The target is HtpG, the bacterial Hsp90 chaperone, here from Pseudomonadota and possibly just one domain of it. The site spans helices, a strand and neighbouring loops, and the binder is a nanobody of 112 residues.

Target sequence: MLARLRETLKDRAKDVRVTSRLVDSPACLVVDDGEYSLQLARLLKAAGQKAPEVKPILEINPGHALVRKLSEAGERFDDYAHILFDQAMLAEGGLPDDPAAYVRRVNALLV

Starting nanobody: EVQLVESGGGLVQAGGSLRLSCVASGISYSLENVAWYRQPPGNERDWVATIGPKGTNYADSVKGRFTVSRDNAKNTLYLQMNSLEPEDTATYYCWDIEDDIWGQGTLVTVSS

This is the structural model for those sequences.
Amino acid sequence: MLARLRETLKDRAKDVRVTSRLVDSPACLVVDDGEYSLQLARLLKAAGQKAPEVKPILEINPGHALVRKLSEAGERFDDYAHILFDQAMLAEGGLPDDPAAYVRRVNALLV
Amino acid sequence: EVQLVESGGGLVQAGGSLRLSCVASGISYSLENVAWYRQPPGNERDWVATIGPKGTNYADSVKGRFTVSRDNAKNTLYLQMNSLEPEDTATYYCWDIEDDIWGQGTLVTVSS
């Protein structure tokens, strides 16, 4: 699962790993020590300052039902993976890079 | 080709203990990212515990009673279950999250 997630999300995430602390959420985004937080990088960019582009690490919660559905996703795996990443971005106060794609993926799963 | 085999299940009285094993077979296999799940009769699979490289997490319903440990020399993950309750009755599965491999399960029955 993790290897497939890393391949699917290779352009968006630096790495994918199992979280040691989340119990309620399906995933979160973290950054390495010494890098800007995603929130700080966004604030610097909005203020017209230069900030390095930061690829976050996606940490997943194997205990969450949504993560368990990745094991059953089959041909929908890529859609689930991108939704999981976008939901983690929303939860930390950001926006998905492509909100229209996020909405389309969610809608496709609902029908 | 990696396979996971759970063992150690059985019938135990409430308040008792069992130790489950999850053995990985395969060349150069590592149990770095594994979870324990359980499926009570007639219900969906419930998460029990997760082992990652930086620590373990437990479901609230088992915290303080269940302990996960690892023996890397034997490629074996253990689930020590203490103070068992009838609600712990389920088929217990280990899940290798890295490669998305599930074991066959081992049945634990806790009688009152």

Numbering runs sequentially along each chain, without an antibody scheme. All structures and outcomes here are computed rather than measured, so real binding may differ. Every replacement is made in the binder, on the best design so far, called the incumbent.

We begin in CDR2, where T50 rests against the target's P62. Frankly, is T50V bad news for binding?

Prediction: Yes, binding suffers, and the mutant has no reliable placement on the target. Valine has threonine's shape without its hydroxyl, so polarity may matter here.

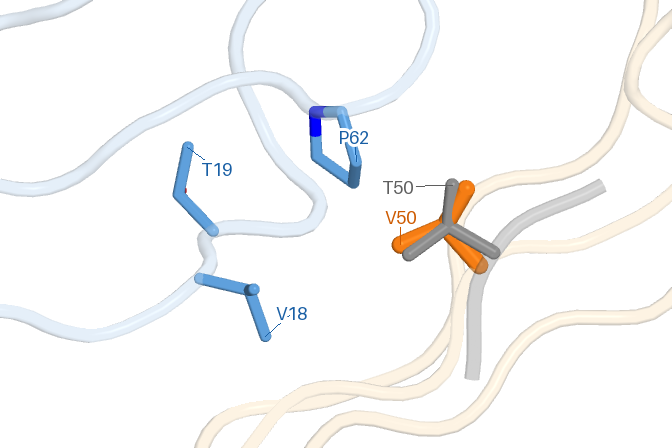
T50V beside target V18, T19 and P62, with the old side chain gray, the new one orange and the target's residues blue. These views use one predicted model apiece and draw its polar contacts as dashes; the text follows the consensus of the predictions, so the two can differ.

Take the same threonine, still against target P62. What affinity change do you expect from T50S?

Prediction: An increase, making this the incumbent. Serine only grazes target V18, T19 and P62, but binder N33 gains a hydrogen bond to the V18 backbone, and binder P53 and K54 meet target R17. Hydrogen bonds from binder N57 to target S20 and binder W102 to target S71 disappear. Shedding a methyl while keeping the hydroxyl perhaps lets CDR2 settle better.

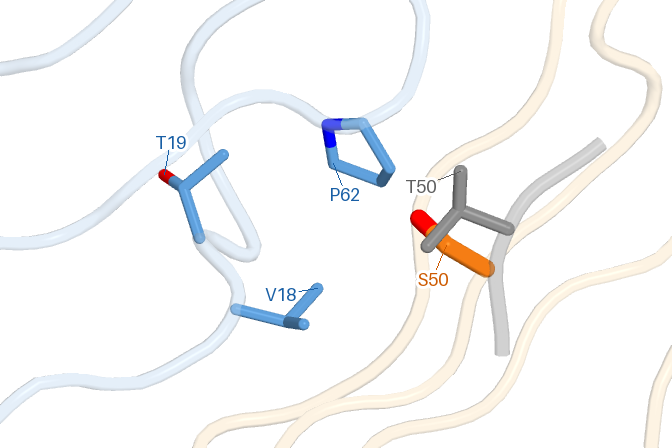
T50S with target V18, T19 and P62.

In CDR3, D100 touches target M1 and hydrogen-bonds to target S71. Is it true, as a colleague thinks, that D100S binds more poorly than the incumbent?

Prediction: Yes, binding weakens. Serine scarcely reaches either partner. Binder W95 picks up S71, but binder I97 loses its backbone bond to target L2. Serine may be too short for this gap.

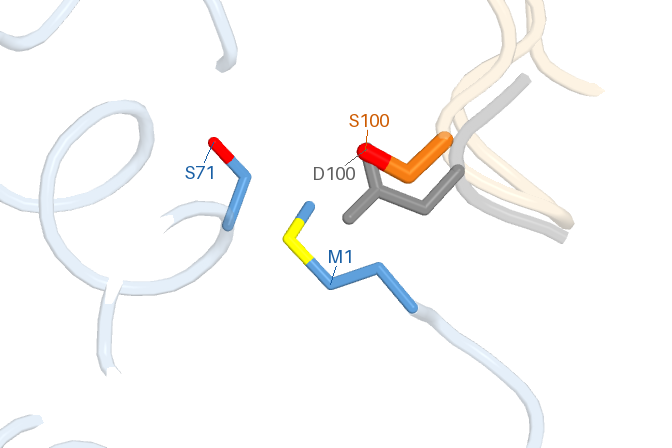
D100S with target M1 and S71.

Also in CDR3, W95 lies against target M1. Could W95V cost the binder some of its grip?

Prediction: Yes, the grip loosens greatly, and no convincing complex forms. Valine is hydrophobic too, but probably cannot fill the space left by the broad indole ring.

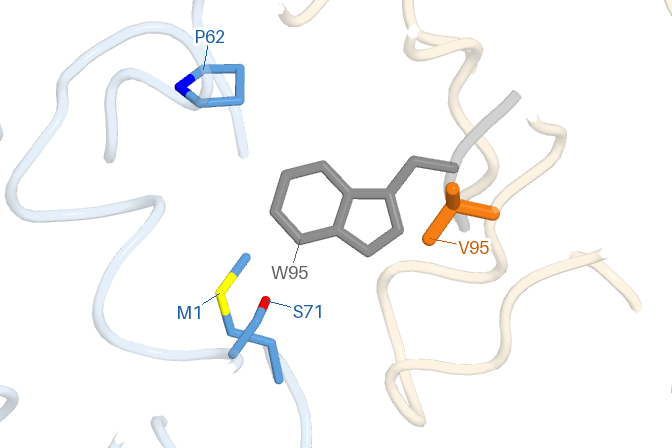
W95V with target M1, P62 and S71.

N33 in CDR1 touches target L2 and V18, bonding to the latter's backbone, while binder D100 holds target M1 and S71. Would you class binding with N33F plus D100N as increased, decreased or unchanged?

Prediction: Decreased, with the binder's position uncertain. A phenylalanine side chain cannot hydrogen-bond as asparagine does, but this pair alone cannot tell us which replacement is responsible.

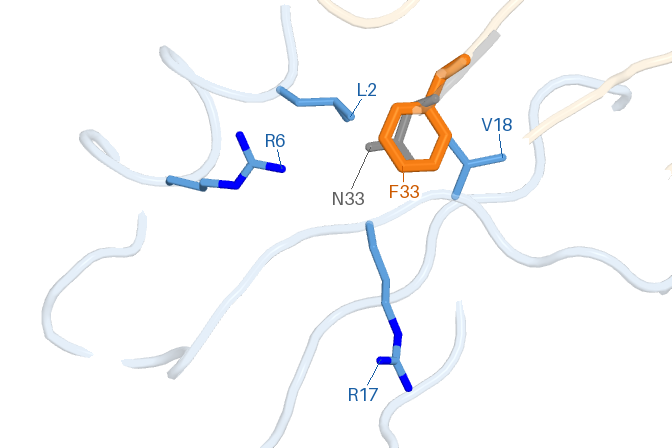
N33F with target L2, R6, R17 and V18.

Stay with D100, beside target M1 and S71. Is D100Y bad news for binding?

Prediction: Yes, binding suffers badly, and no dependable arrangement emerges. The aromatic ring is likely too bulky beside the helix carrying S71.

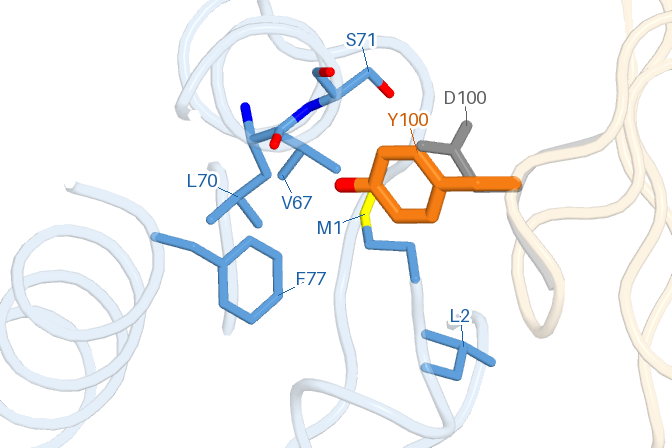
D100Y laid onto the earlier design's pose, near target M1, V67, L70 and S71.

In CDR2, G55 brushes target S20, while N57 leans on that serine and bonds to the backbone of target L22. What affinity change do you expect from G55L with N57D?

Prediction: A large decrease, with no trustworthy contacts to inspect. Leucine may crowd the loop, and aspartate lacks the amide that donates hydrogen bonds to backbone carbonyls. Either could contribute.

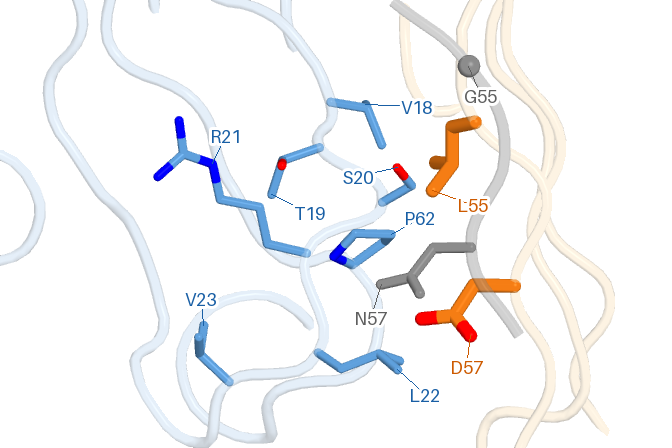
G55L and N57D with target residues including S20, R21 and L22.

T56 in CDR2 only skims target S20. E98 in CDR3 pairs its backbone with target M1, L2 and A3, rests on L2 and forms a salt bridge with target R6. Is my colleague justified in thinking that T56K with E98L binds more poorly?

Prediction: Yes, far more poorly, and the docking becomes uncertain. Losing the salt bridge is a plausible cause, although the added lysine may share the blame.

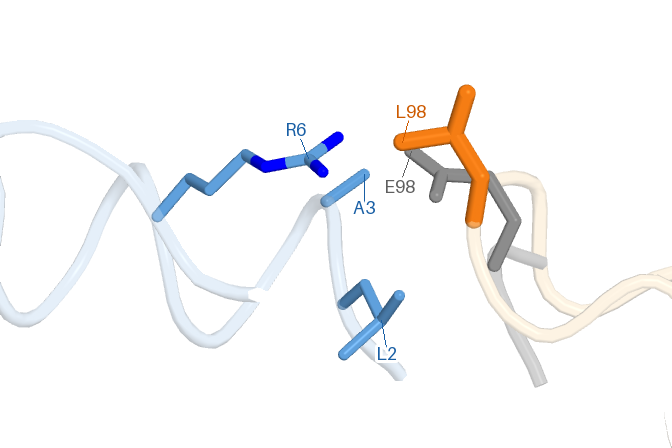
E98L with target L2, A3 and R6.

Return to N57, against target S20 and bonded to the L22 backbone. Could N57F alone cost some grip?

Prediction: Yes, a great deal, leaving no clear binding mode. This target loop seems to prefer a compact hydrogen-bond donor to a large nonpolar ring.

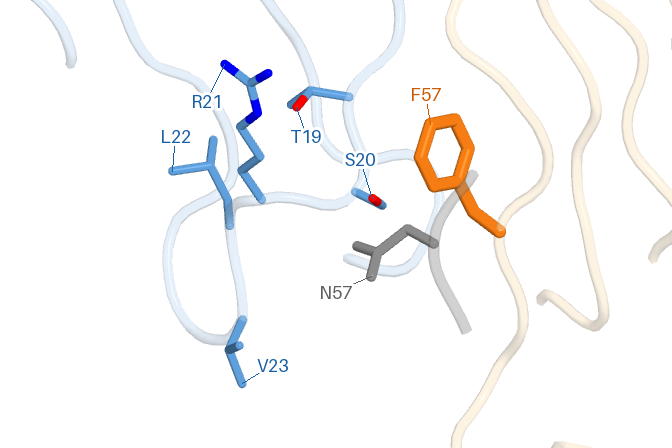
N57F with target T19 through V23.

Now consider E98 by itself, lying on target L2 and paired with target R6. Does E98V leave binding increased, decreased or unchanged?

Prediction: Sharply decreased, and the mutant cannot be placed with confidence. Valine, like leucine, offers arginine no opposite charge, which strengthens the case for the salt bridge.

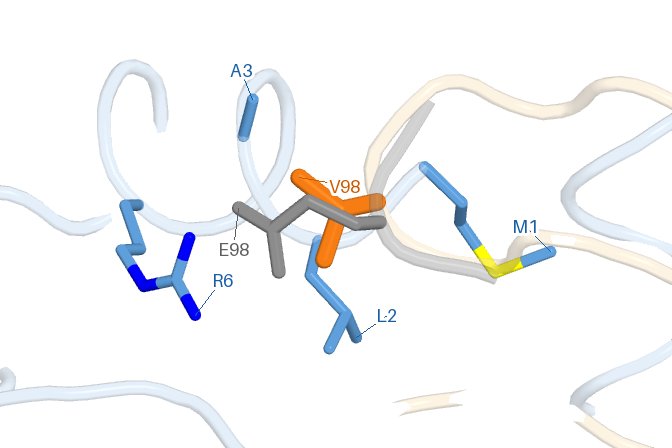
E98V laid onto the earlier design's pose, near target M1, L2, A3 and R6.

I97 in CDR3 nestles among target L2, V18 and P62, with backbone bonds to target M1 and L2. Honestly, is I97R bad news?

Prediction: Yes, binding suffers severely, with no credible fit. A long, charged side chain is presumably costly to bury in this hydrophobic patch.

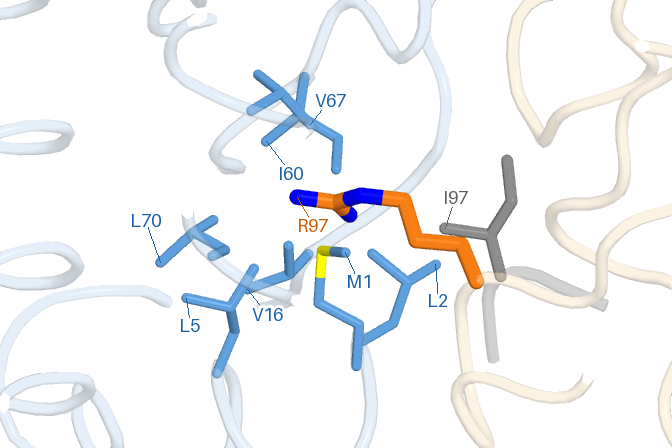
I97R laid onto the earlier design's pose, near target L2, L5, I60 and V67.

K54 in CDR2 lies against target R17, which is also positively charged. What affinity change do you expect from K54D?

Prediction: An increase, and K54D joins T50S in the incumbent. Aspartate touches target T19 and hydrogen-bonds to it and to the S20 backbone. Binder W95 and W102 gain contact with target R68, while binder N33 loses target L2 and its bond to V18. Relief of repulsion and the new polar bonds probably both help.

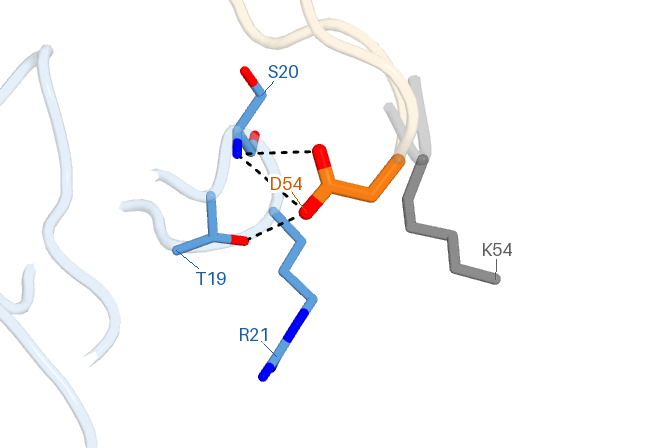
K54D with target T19, S20 and R21, the K54 binder laid onto the mutant's pose.

D54 now bonds to target T19 and S20, and binder I97 sits on target V18 and P62. Does D54L with I97M bind more poorly, as my colleague suspects?

Prediction: Yes, much more poorly. Leucine gives up those bonds and rests on target R17. Methionine touches target M1, L2 and V18, adding backbone bonds but leaving P62, and binder W95 and W102 lose target R68. The lost polar bonds may matter, but the two replacements cannot be separated here.

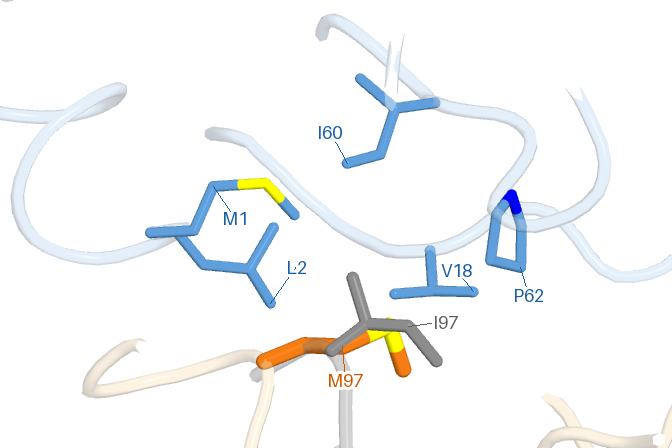
I97M with target M1, L2, V18, I60 and P62.

In the incumbent, W95 spans target M1, P62, V67, R68 and S71, and I97 covers target V18 and P62. Could W95E with I97M cost some grip?

Prediction: Yes, the grip loosens drastically, and no reliable complex appears. Given W95V, losing the indole is a likely cause, though methionine may contribute.

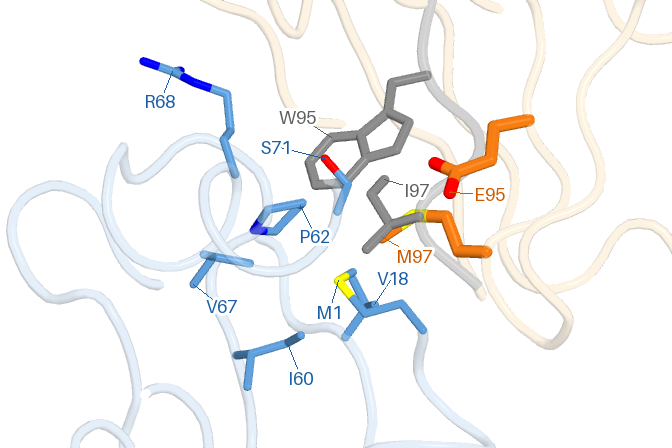
W95E and I97M with target residues including M1, V18, P62 and R68.

D100 still touches target M1 and bonds to target S71. How would you classify binding with D100N alone: increased, decreased or unchanged?

Prediction: Essentially unchanged, so the incumbent keeps D100. Asparagine touches both partners and bonds to the S71 backbone, suggesting that size and hydrogen bonding matter more than charge. That casts suspicion on N33F in the earlier pair, although the incumbent has since changed.

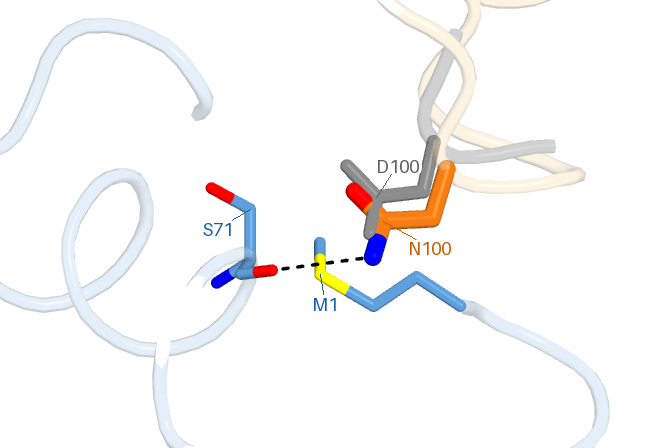
D100N with target M1 and S71.

Y29 in CDR1 makes no lasting target contact, and G52 in CDR2 bonds through its backbone to target S20. Is Y29H with G52A bad news for binding?

Prediction: No, good news: binding rises, and both enter the incumbent. Histidine likewise finds no steady partner, whereas alanine fits against target V18, T19 and S20. Binder G55 gains a backbone bond to S20, and binder S50 settles on target P62. The contacts point to alanine's methyl filling a small gap, but neither replacement is tested alone.

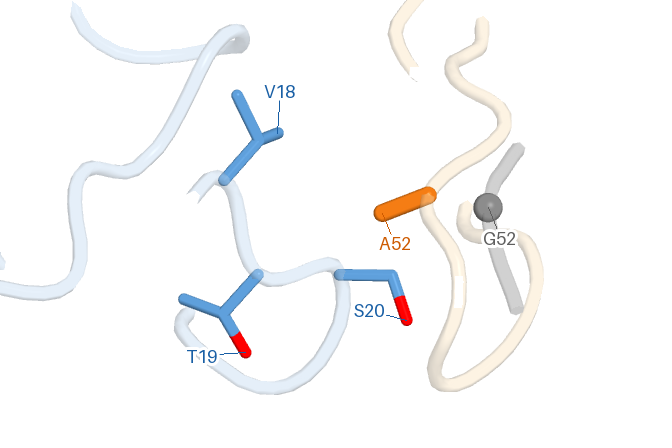
G52A with target V18, T19 and S20.

Take that G55, with its backbone bond to target S20. What affinity change do you expect from G55M?

Prediction: A decrease. Methionine touches S20 without the bond, binder A52 leaves target T19, and binder D54 loses its bond to that threonine. Glycine may permit a loop shape that larger residues disturb, consistent with the mutant containing G55L.

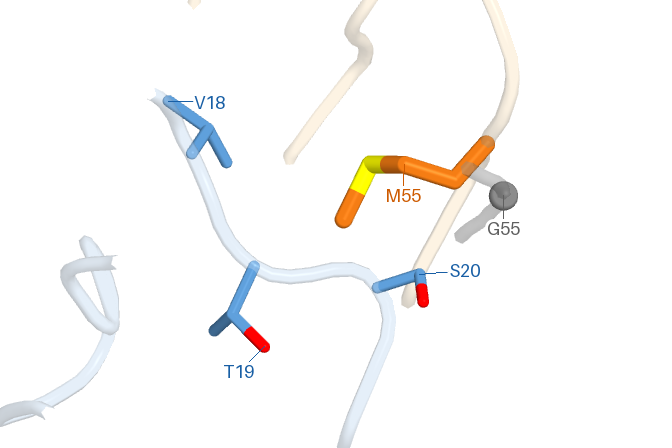
G55M with target V18, T19 and S20.

With CDR2 remodelled, D100 retains target M1 and S71. My colleague thinks D100Y binds more poorly than this incumbent; do you agree?

Prediction: Yes, far more poorly, again without a dependable placement. The changes elsewhere apparently make no room for a ring here.

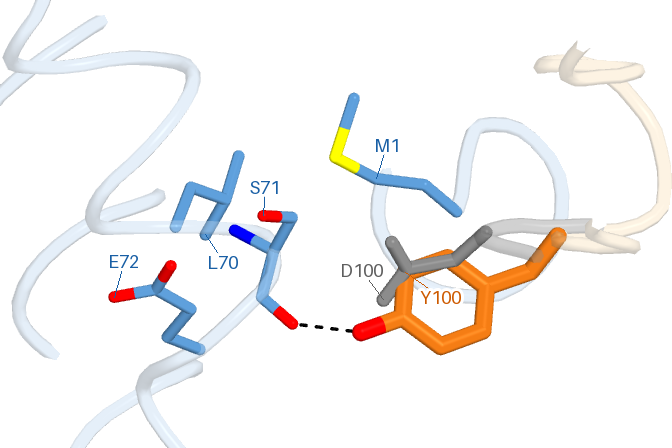
D100Y with target M1, L70, S71 and E72.

I97 rests on target V18 and P62, and D100 on target M1 and S71. Could I97M with D100N cost some grip?

Prediction: Yes, the grip loosens. Both keep their partners, and M97 adds backbone bonds to target M1 and L2. However, binder W95 and W102 lose target R68, and binder G55 loses its bond to target S20. Since D100N alone is neutral on an earlier incumbent, methionine is the likelier cause, perhaps by shifting the binder.

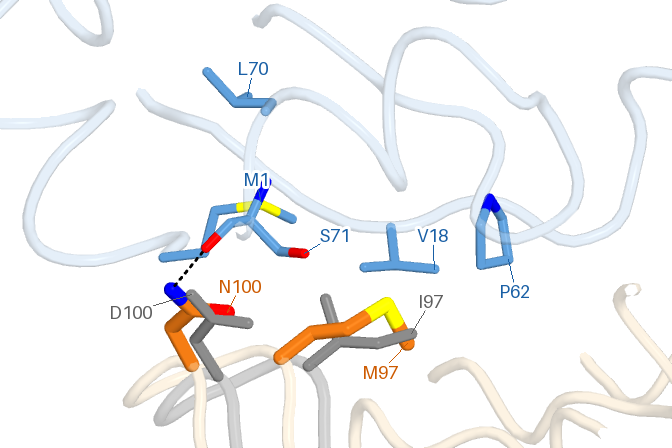
I97M and D100N with target M1, V18, P62, L70 and S71.

The best design overall carries Y29H, T50S, G52A and K54D. It is predicted to bind far better than the start, with moderate confidence in its interface.

Final nanobody: EVQLVESGGGLVQAGGSLRLSCVASGISHSLENVAWYRQPPGNERDWVASIAPDGTNYADSVKGRFTVSRDNAKNTLYLQMNSLEPEDTATYYCWDIEDDIWGQGTLVTVSS

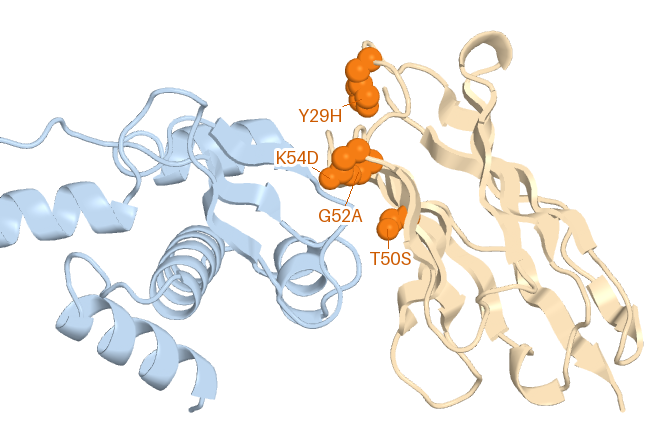
The whole final complex, with the target pale blue, the binder pale orange and side chains that differ from the start as orange spheres.

So what does this target want? In CDR2, along the target's stretch from V18 to L22, the predictions favor small or polar residues: serine at 50, probably alanine at 52, a hydrogen-bonding aspartate at 54, glycine at 55 and an amide at 57. In CDR3, they favor tryptophan at 95 against target M1, V67 and R68, isoleucine at 97 on target V18 and P62, glutamate at 98 facing target R6, and aspartate or asparagine at 100 beside target S71. The binder's framework residues Y37, E44, W47 and W102 complete the modelled interface around target P62, G63, R68 and S71, though none is varied.

The predictions disfavor valine at binder position 50, lysine at 54, bulk at 55, 57 or 100, and probably a ring at 33. They also argue against shrinking 95 or 100, putting a long, charged residue at 97, or exchanging the acid at 98 for a hydrophobic side chain.